Mutating a minibinder against a nuclear transport factor 2 family protein

The target was a nuclear transport factor 2 family protein from Actinomycetes.

Target sequence: MFRMTQYPAPADVAVRFIKAWGSQDMDAVAGLLAEDVTFESPRMKVHGAESTLATLGEFSQVVTGIDVLAVLGDDRQAMIMYDMATGPFGTLRVVDHLIVENGKIKADSIVFDTYELRKAQEG

Starting binder sequence: GLFARFREIRRAARAGEPLDDVIDPDDGSKRSLYAFVFAMVVLGPEARPLISRRAREKLGRRLERDPRVARWAELVLAKKQRRERRAAAERER

Backbone model:
Amino acid sequence: MFRMTQYPAPADVAVRFIKAWGSQDMDAVAGLLAEDVTFESPRMKVHGAESTLATLGEFSQVVTGIDVLAVLGDDRQAMIMYDMATGPFGTLRVVDHLIVENGKIKADSIVFDTYELRKAQEG
Amino acid sequence: GLFARFREIRRAARAGEPLDDVIDPDDGSKRSLYAFVFAMVVLGPEARPLISRRAREKLGRRLERDPRVARWAELVLAKKQRRERRAAAERER
Repeated sequence: MFRMTQYPAPADVAVRFIKAWGSQDMDAVAGLLAEDVTFESPRMKVHGAESTLATLGEFSQVVTGIDVLAVLGDDRQAMIMYDMATGPFGTLRVVDHLIVENGKIKADSIVFDTYELRKAQEG
Repeated sequence: GLFARFREIRRAARAGEPLDDVIDPDDGSKRSLYAFVFAMVVLGPEARPLISRRAREKLGRRLERDPRVARWAELVLAKKQRRERRAAAERER
């Protein structure tokens, strides 16, 4: 009998990832990222777990709440839509597309309306 | 932008440098209030001694008059306190 691989479904990984990130549990986030993860948003693209953690950790500092609206996935990927409450930017509706291999996120591509971020970028 | 300012505050706080150049009490923009909240609440004890008394008093009064930013500060603090209580409870198990 073959040994069965027991990884959580990509949709479950997606929910764990977004909830951990929104609560600033960056150790939990790190445990879900592949070492060679790629992260892409409308404003940036980074490669590798260390850079991705730094990017996610920085944004998590302004997040005050997460409300997951929908999760769909198959055995390799997930799409998760959520409302992300923030202090400086108000509530942002976000979708992540995640590629998941062996229980780890290999790619995270996110979409959201950047208007409030663009307004705040003047320093 | 705003996150670049947060990175500079963190760098300066780690170096023990005064934060007056990045948290300007005379700057009327909301970005000054966000920077103040970040330093006082997110960084906390690391940064508080590096903010002048004048900046703390003036920006503190502005914060009291801005309910949206004050609400953000309250929610960030509550989230920190919940994380600290959760960590303490895990040590007790």

All structures and binding effects described here came from computational prediction, not from experiments at the bench.

1. The first candidate was Arg7→Tyr, in the binder's first helix, where the arginine lay against target Glu58 and formed a salt bridge with it. The variant was predicted to bind less avidly than the starting design, which remained the baseline. It could not be placed reliably on the target. Tyrosine has no positive charge to offer the carboxylate, so losing the ion pair was the likely cost.

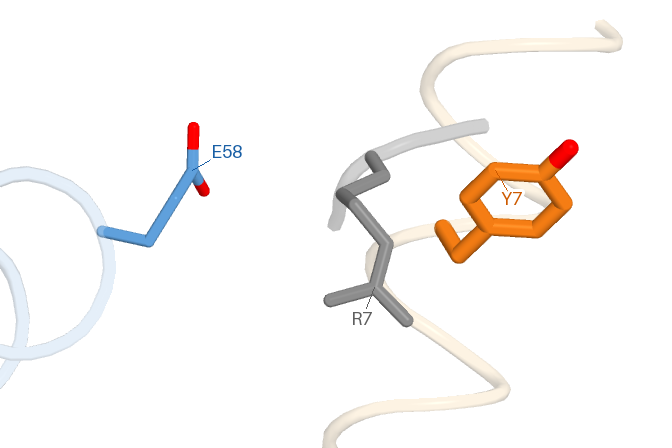
Arg7→Tyr beside target Glu58, with the old side chain in gray, the new one in orange and target residues in blue. In every panel, a dashed line is a polar contact in that particular model; only those that persist from model to model count as bonds in the text.

2. Trp72→Leu changed a residue in the binder's fifth helix that rested on target Val62, Gly87 and Pro88. Put simply, the modelled binder stuck less tightly, and the mutation was dropped. No dependable binding geometry emerged. Leucine is hydrophobic too, but probably too small to span the target's helix at Val62 and its loop at Pro88 as the indole did.

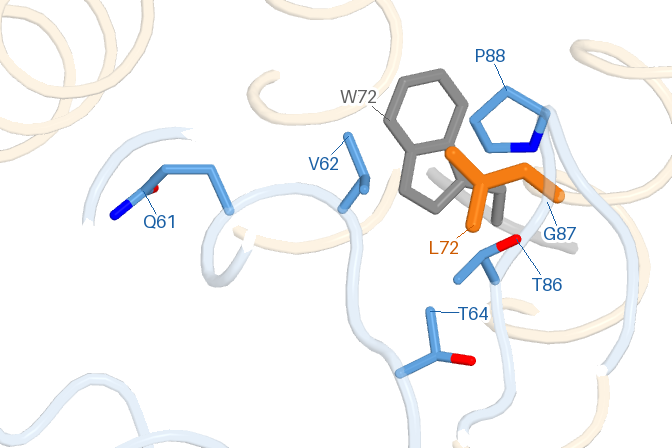
Trp72→Leu with target Val62, Gly87, Pro88 and their neighbours.

3. Arg31→Lys, in the binder's second helix, replaced a hydrogen bond donor to the backbone of target Glu122. With lysine in place, the binder outperformed the baseline in the prediction and took over that role. Lys31 only grazed target Ala120 and Gly123. Elsewhere, binder Phe6 met target Val62, and binder Tyr34 packed against and hydrogen-bonded to target Gly87, while binder Arg68 lost its bond to that glycine. Releasing the target's C-terminal end may have let the binder settle better.

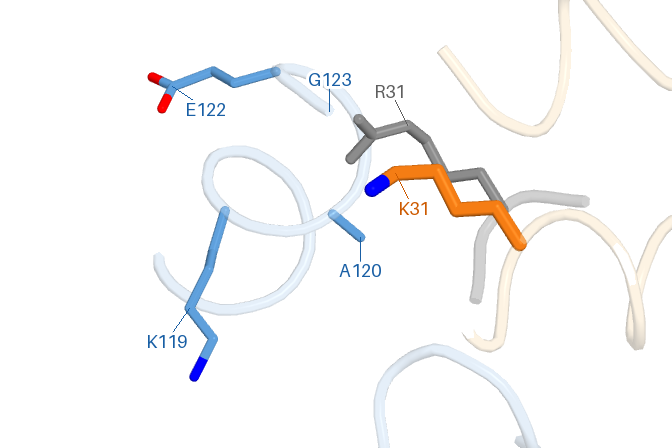
Arg31→Lys near target Lys119, Ala120, Glu122 and Gly123.

4. Arg10→His + Phe38→Ala altered two binder residues facing target Gln61: the arginine hydrogen-bonded to it, and the phenylalanine brushed it. The variant lost a great deal of predicted affinity and was discarded. Its position on the target was uncertain. Histidine may have been too short to reach the glutamine, and alanine may have left a gap, but the two effects could not be separated.

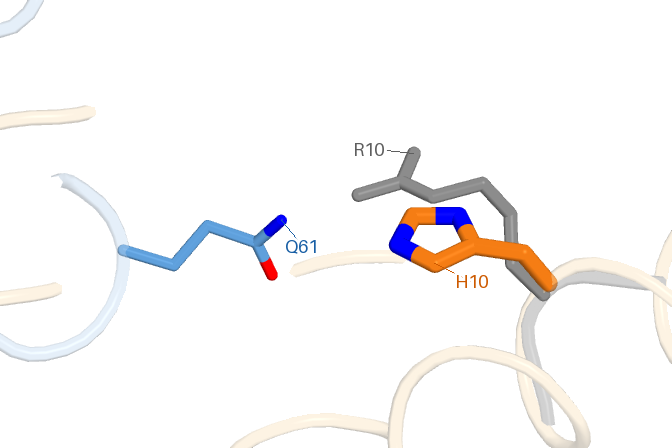
Arg10→His beside target Gln61.

5. Arg86→Lys came next, in the binder's fifth helix. The arginine lay against target Asp25, formed a salt bridge with it, and hydrogen-bonded to the backbone of target Ser23 and Gln24. The substitution hurt computed binding and was not kept. Lysine preserved the salt bridge but neither backbone bond, and binder Glu90 moved away from target Asp27. Charge alone was apparently insufficient, since a guanidinium group can engage more acceptors over a wider span.

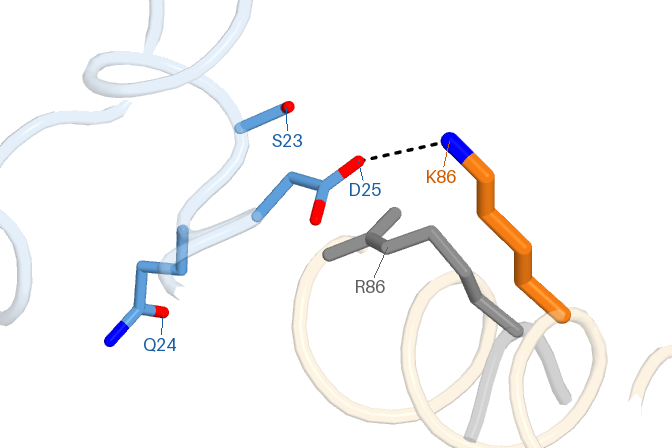
Arg86→Lys with target Ser23, Gln24 and Asp25.

6. Trp72→Gln + Lys79→Gln changed two residues of the fifth helix. Trp72 now donated a hydrogen bond to the backbone of target Val62, besides its packing. Lys79 touched target Ser23 and Gln24 and hydrogen-bonded to Gln24 and the backbone of Ser60 and Val63. The variant was expected to bind far less avidly than the baseline and was set aside. No trustworthy complex was obtained. Glutamine presumably replaced neither the broad ring nor the charged amine, which suits the carbonyls at a helix's end.

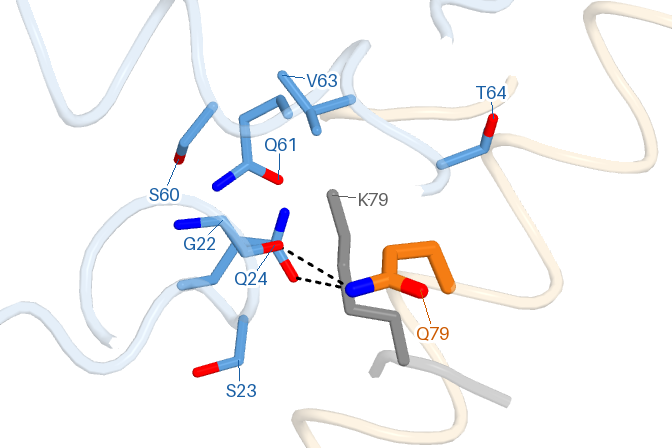
Lys79→Gln among target Ser23, Gln24, Ser60 and Val63.

7. Trp72→Ser changed the binder's tryptophan alone, with its contacts to target Val62, Gly87 and Pro88. This made the binder stick far less tightly in the model, so the baseline stood. The variant had no well-defined placement. Serine supplies almost no nonpolar surface, and together with the leucine result this suggested that the site needed the large indole.

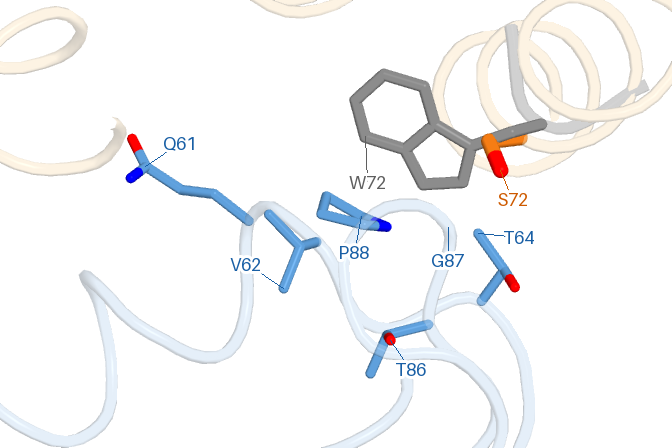
Trp72→Ser, laid onto the baseline's pose, with target Val62, Gly87 and Pro88.

8. Lys31→Leu + Glu90→Arg paired two distant binder positions. Lys31 hardly reached target Ala120 and Gly123, while Glu90, late in the fifth helix, sat near the like charges of target Asp25 and Asp27. With both mutations, the binder was predicted to outperform the baseline, and both were carried forward. Leu31 made no lasting contact, whereas Arg90 formed a salt bridge with Asp25. Turning repulsion into attraction was the plausible explanation, although neither mutation was tried alone.

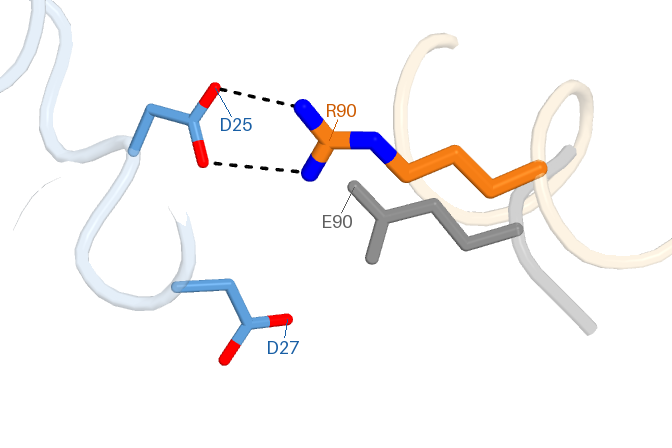
Glu90→Arg beside target Asp25 and Asp27.

9. In Leu2→Lys + Arg10→Ser + Arg86→Tyr, the binder's leucine had covered target Pro88 and Phe89, Arg10 had bonded to target Gln61, and Arg86 had engaged target Ser23, Gln24 and Asp25. The variant lost much of its predicted affinity and was rejected. It could not be docked with any certainty. Putting a charge on a hydrophobic patch and removing either arginine could each have contributed.

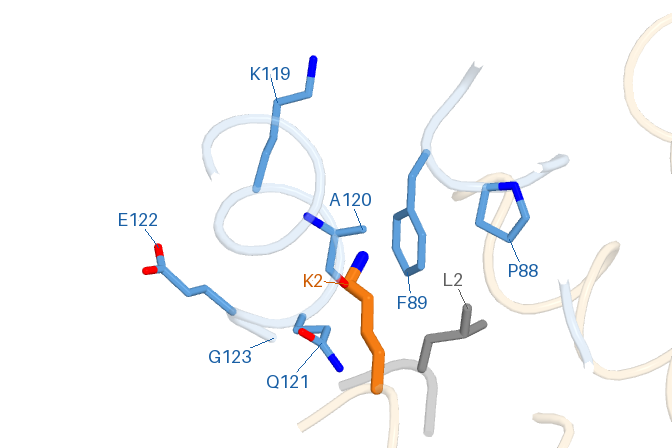
Leu2→Lys, laid onto the baseline's pose, near target Pro88, Phe89 and Lys119 through Gly123.

10. Phe6→Tyr + Leu75→Pro + Arg90→His changed binder residues that respectively touched target Val62, touched Thr64 and paired with Asp25. The combination badly hurt computed binding and went no further. The binding mode was unresolved. Proline within the fifth helix was an obvious suspect, because it breaks backbone hydrogen bonding, but the added hydroxyl and the mostly neutral histidine may also have mattered.

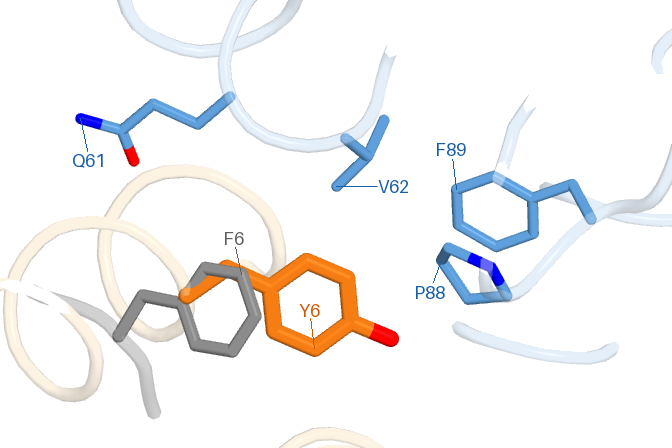
Phe6→Tyr with target Gln61, Val62, Pro88 and Phe89.

11. In Leu2→Met + Tyr34→Arg + Lys79→Arg, binder Leu2 had rested on target Pro88 and Phe89, and Tyr34 on Gly87 and Pro88, with a hydrogen bond to the glycine. Lys79 had bonded to target Gln24, Ser60 and Val63. The variant was predicted to bind far less avidly, leaving the baseline unchanged. No convincing arrangement was found. Arginine may have been a poor substitute for a ring against proline, or too bulky for the lysine's site; the methionine's share was unknown.

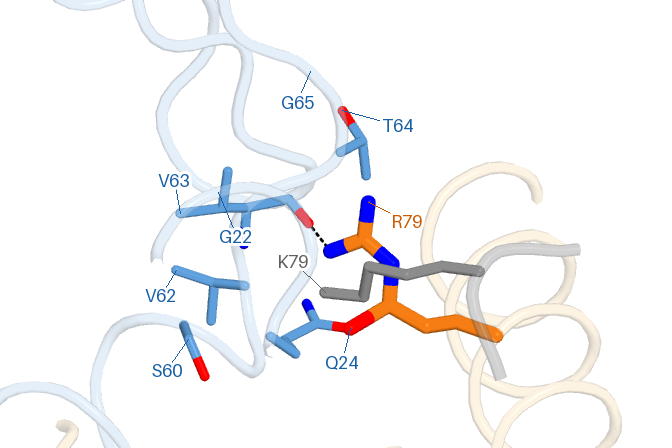
Lys79→Arg among target Gln24, Ser60, Val63 and their neighbours.

12. Phe3→Ile + Lys79→Glu + Arg90→Thr replaced a binder ring nestled among target Glu58, Phe59, Val62 and Phe89, along with the lysine bonded to Gln24, Ser60 and Val63 and the arginine paired with Asp25. The modelled binder stuck much less tightly, and none of these was retained. Its placement was again doubtful. Isoleucine probably filled less space, glutamate cannot donate to carbonyls, and threonine cannot form a salt bridge, so no single cause stood out.

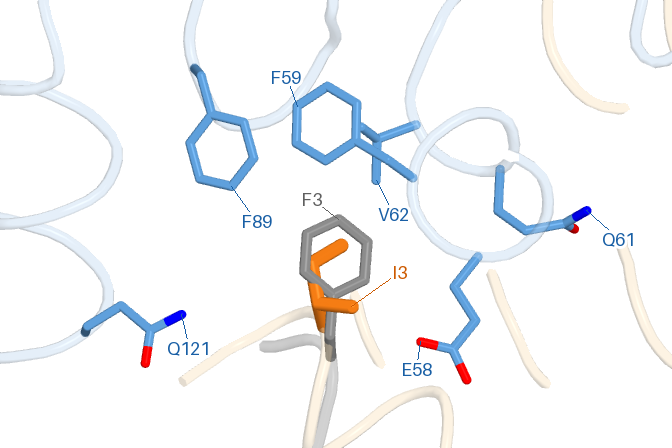
Phe3→Ile with target Glu58, Phe59, Val62 and Phe89.

13. Arg68→Glu + Val76→Leu + Arg83→Leu all lay in the binder's fifth helix. Arg68 had no persistent contact, Val76 just reached target Gln61 and Thr64, and Arg83 lay against target Gln24. With these in place, the binder outperformed the baseline in the prediction and replaced it. Leu76 packed against target Val62 and Thr64, Leu83 kept the Gln24 contact, and Glu68 stayed clear. Binder Tyr34 lost its hydrogen bond to target Gly87. Leucine's longer reach at 76 was the most visible gain, though it was not isolated.

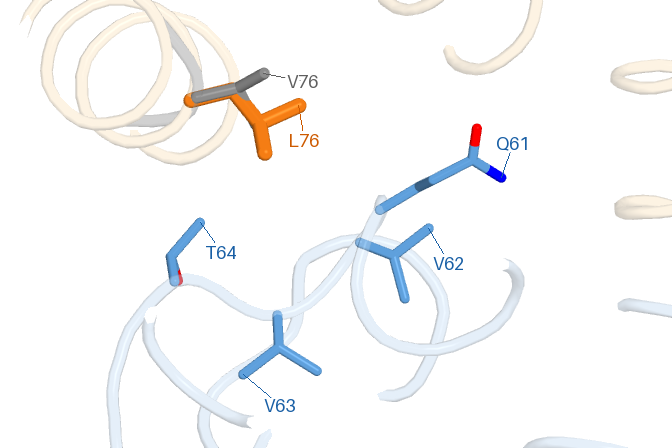
Val76→Leu beside target Gln61, Val62, Val63 and Thr64.

14. Phe38→Leu + Glu74→Arg changed a binder ring lying against target Gln61 and a glutamate with no regular partner. The variant roughly kept its predicted affinity, and the baseline was retained. Leu38 touched target Val62 instead, and Arg74 found no partner either. Binder Leu2 lost target Phe89, and binder Phe6 lost Val62. The packing seemed to have been redistributed without net benefit.

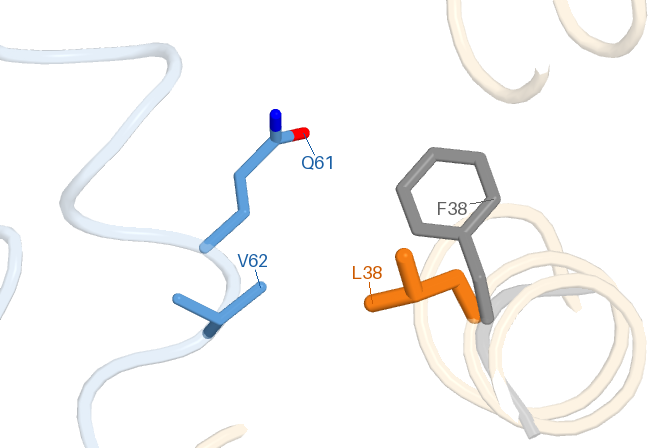
Phe38→Leu with target Gln61 and Val62.

15. Ile9→Leu + Phe38→Leu + Leu59→Tyr combined the same change opposite target Gln61 with two at binder positions lacking steady target contacts. This greatly hurt computed binding and was abandoned. Leu38 only skimmed Gln61, and binder Trp72 lost both its packing and its hydrogen bond with target Val62. Binder Leu2 shifted from target Pro88 to Leu117 and Gln121, while binder Leu31 met Pro88. Since Leu38 had just been tolerated, the other mutations may have disturbed the binder's own packing, although neither touched the target.

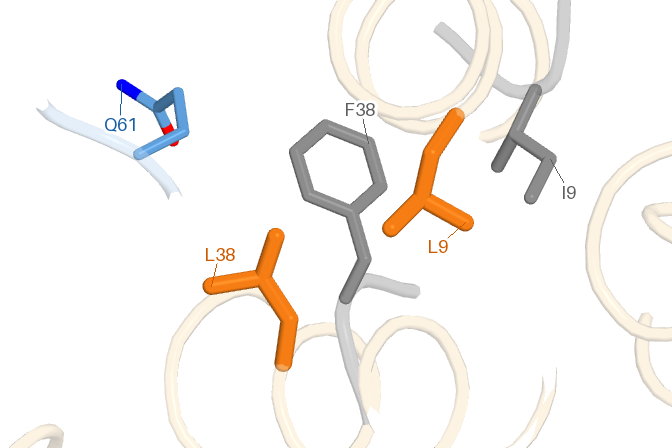
Phe38→Leu and Ile9→Leu, with target Gln61.

16. In Leu76→Ala + Arg86→Leu + Arg90→Lys, the binder's leucine had packed against target Val62 and Thr64, Arg86 had paired with Asp25, and Arg90 now paired with Asp27. The variant was expected to bind far less avidly than the baseline and was not adopted. Lys90 kept its salt bridge, but Ala76 and Leu86 lost hold of the target, and binder Trp72 lost its Val62 hydrogen bond and Pro88 contact. New hydrogen bonds from binder Tyr34 to target Gly87 and from binder Arg82 to target Ser23 apparently could not compensate.

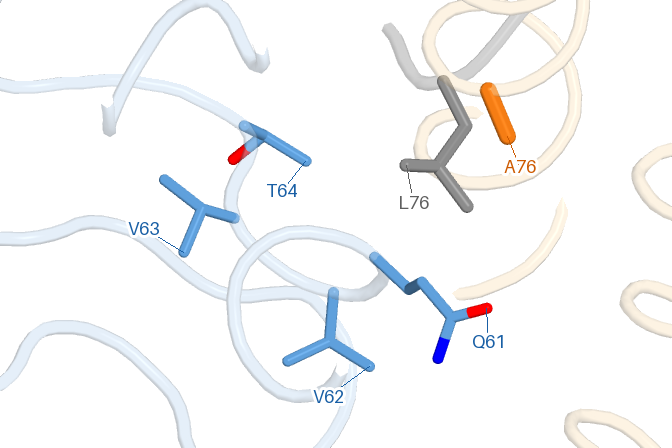
Leu76→Ala beside target Gln61, Val62, Val63 and Thr64.

17. Phe38→Asn + Leu83→Val changed the binder residues resting on target Gln61 and Gln24, respectively. In the model, the binder stuck about as tightly as before, so the baseline stayed. Asn38 hydrogen-bonded to Gln61, and Val83 still touched Gln24. Both positions seemed permissive, with a polar contact perhaps standing in for the ring's packing.

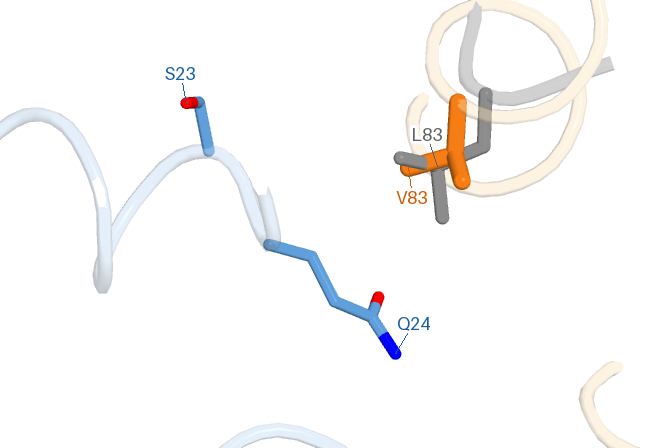
Leu83→Val near target Ser23 and Gln24.

18. Tyr34→Ile replaced the ring in the binder's second helix that lay against target Pro88. With isoleucine in place, the binder fell far below the baseline in predicted binding, and tyrosine was kept. Ile34 still touched Pro88, as binder Glu68 now did. However, binder Leu2 lost Pro88, Phe3 lost target Phe89, and Arg7 lost its packing against target Glu58. The flat ring probably helped seat the binder so that its first helix could reach the target.

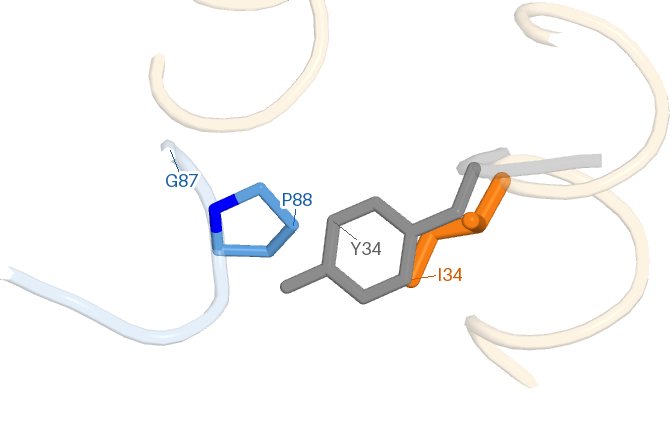
Tyr34→Ile beside target Gly87 and Pro88.

The best design was candidate 13, carrying Arg31→Leu + Arg68→Glu + Val76→Leu + Arg83→Leu + Glu90→Arg relative to the start. It was predicted to bind far better than the starting design, with a confidently modelled interface.

Final binder sequence: GLFARFREIRRAARAGEPLDDVIDPDDGSKLSLYAFVFAMVVLGPEARPLISRRAREKLGRRLERDPEVARWAELLLAKKQRLERRAAARRER

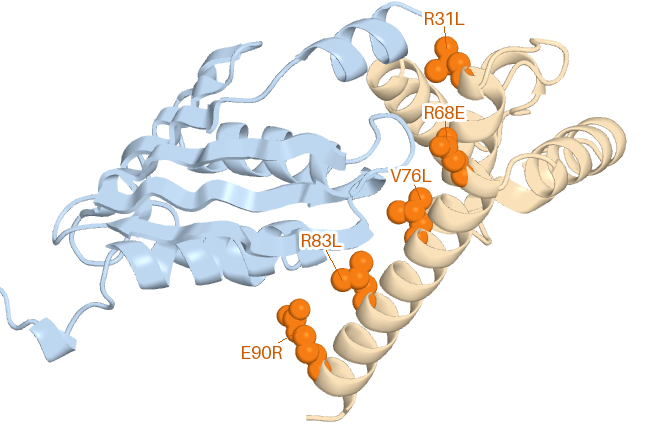
The final complex, with the target in pale blue, the binder in pale orange and side chains that differ from the start as orange spheres.

The predictions favored large hydrophobic side chains over target Val62 and the Gly87–Phe89 loop. Binder Trp72 and Tyr34 had the clearest support, since single replacements weakened modelled binding. Leu2, Phe3 and Phe6 completed that surface, and Leu75 and Leu76 extended it to target Thr64, though these were changed only in combinations.

Around this patch, the predictions favored positive hydrogen bond donors on the binder: Arg7 for target Glu58, Arg86 for Asp25, and a basic residue at 90 for Asp25 or Asp27. Arg10 at target Gln61 and Lys79 at Gln24 and the Ser60 and Val63 backbone also appeared worth keeping, on less direct evidence. Binder positions 38 and 83 accepted some variety, and position 31 needed no target contact. The changes to avoid were shrinking the rings at 34 and 72, replacing Arg7 or Arg86 (the latter even with lysine) and, more tentatively, facing the target's aspartates with an acid or putting proline in the binder's fifth helix.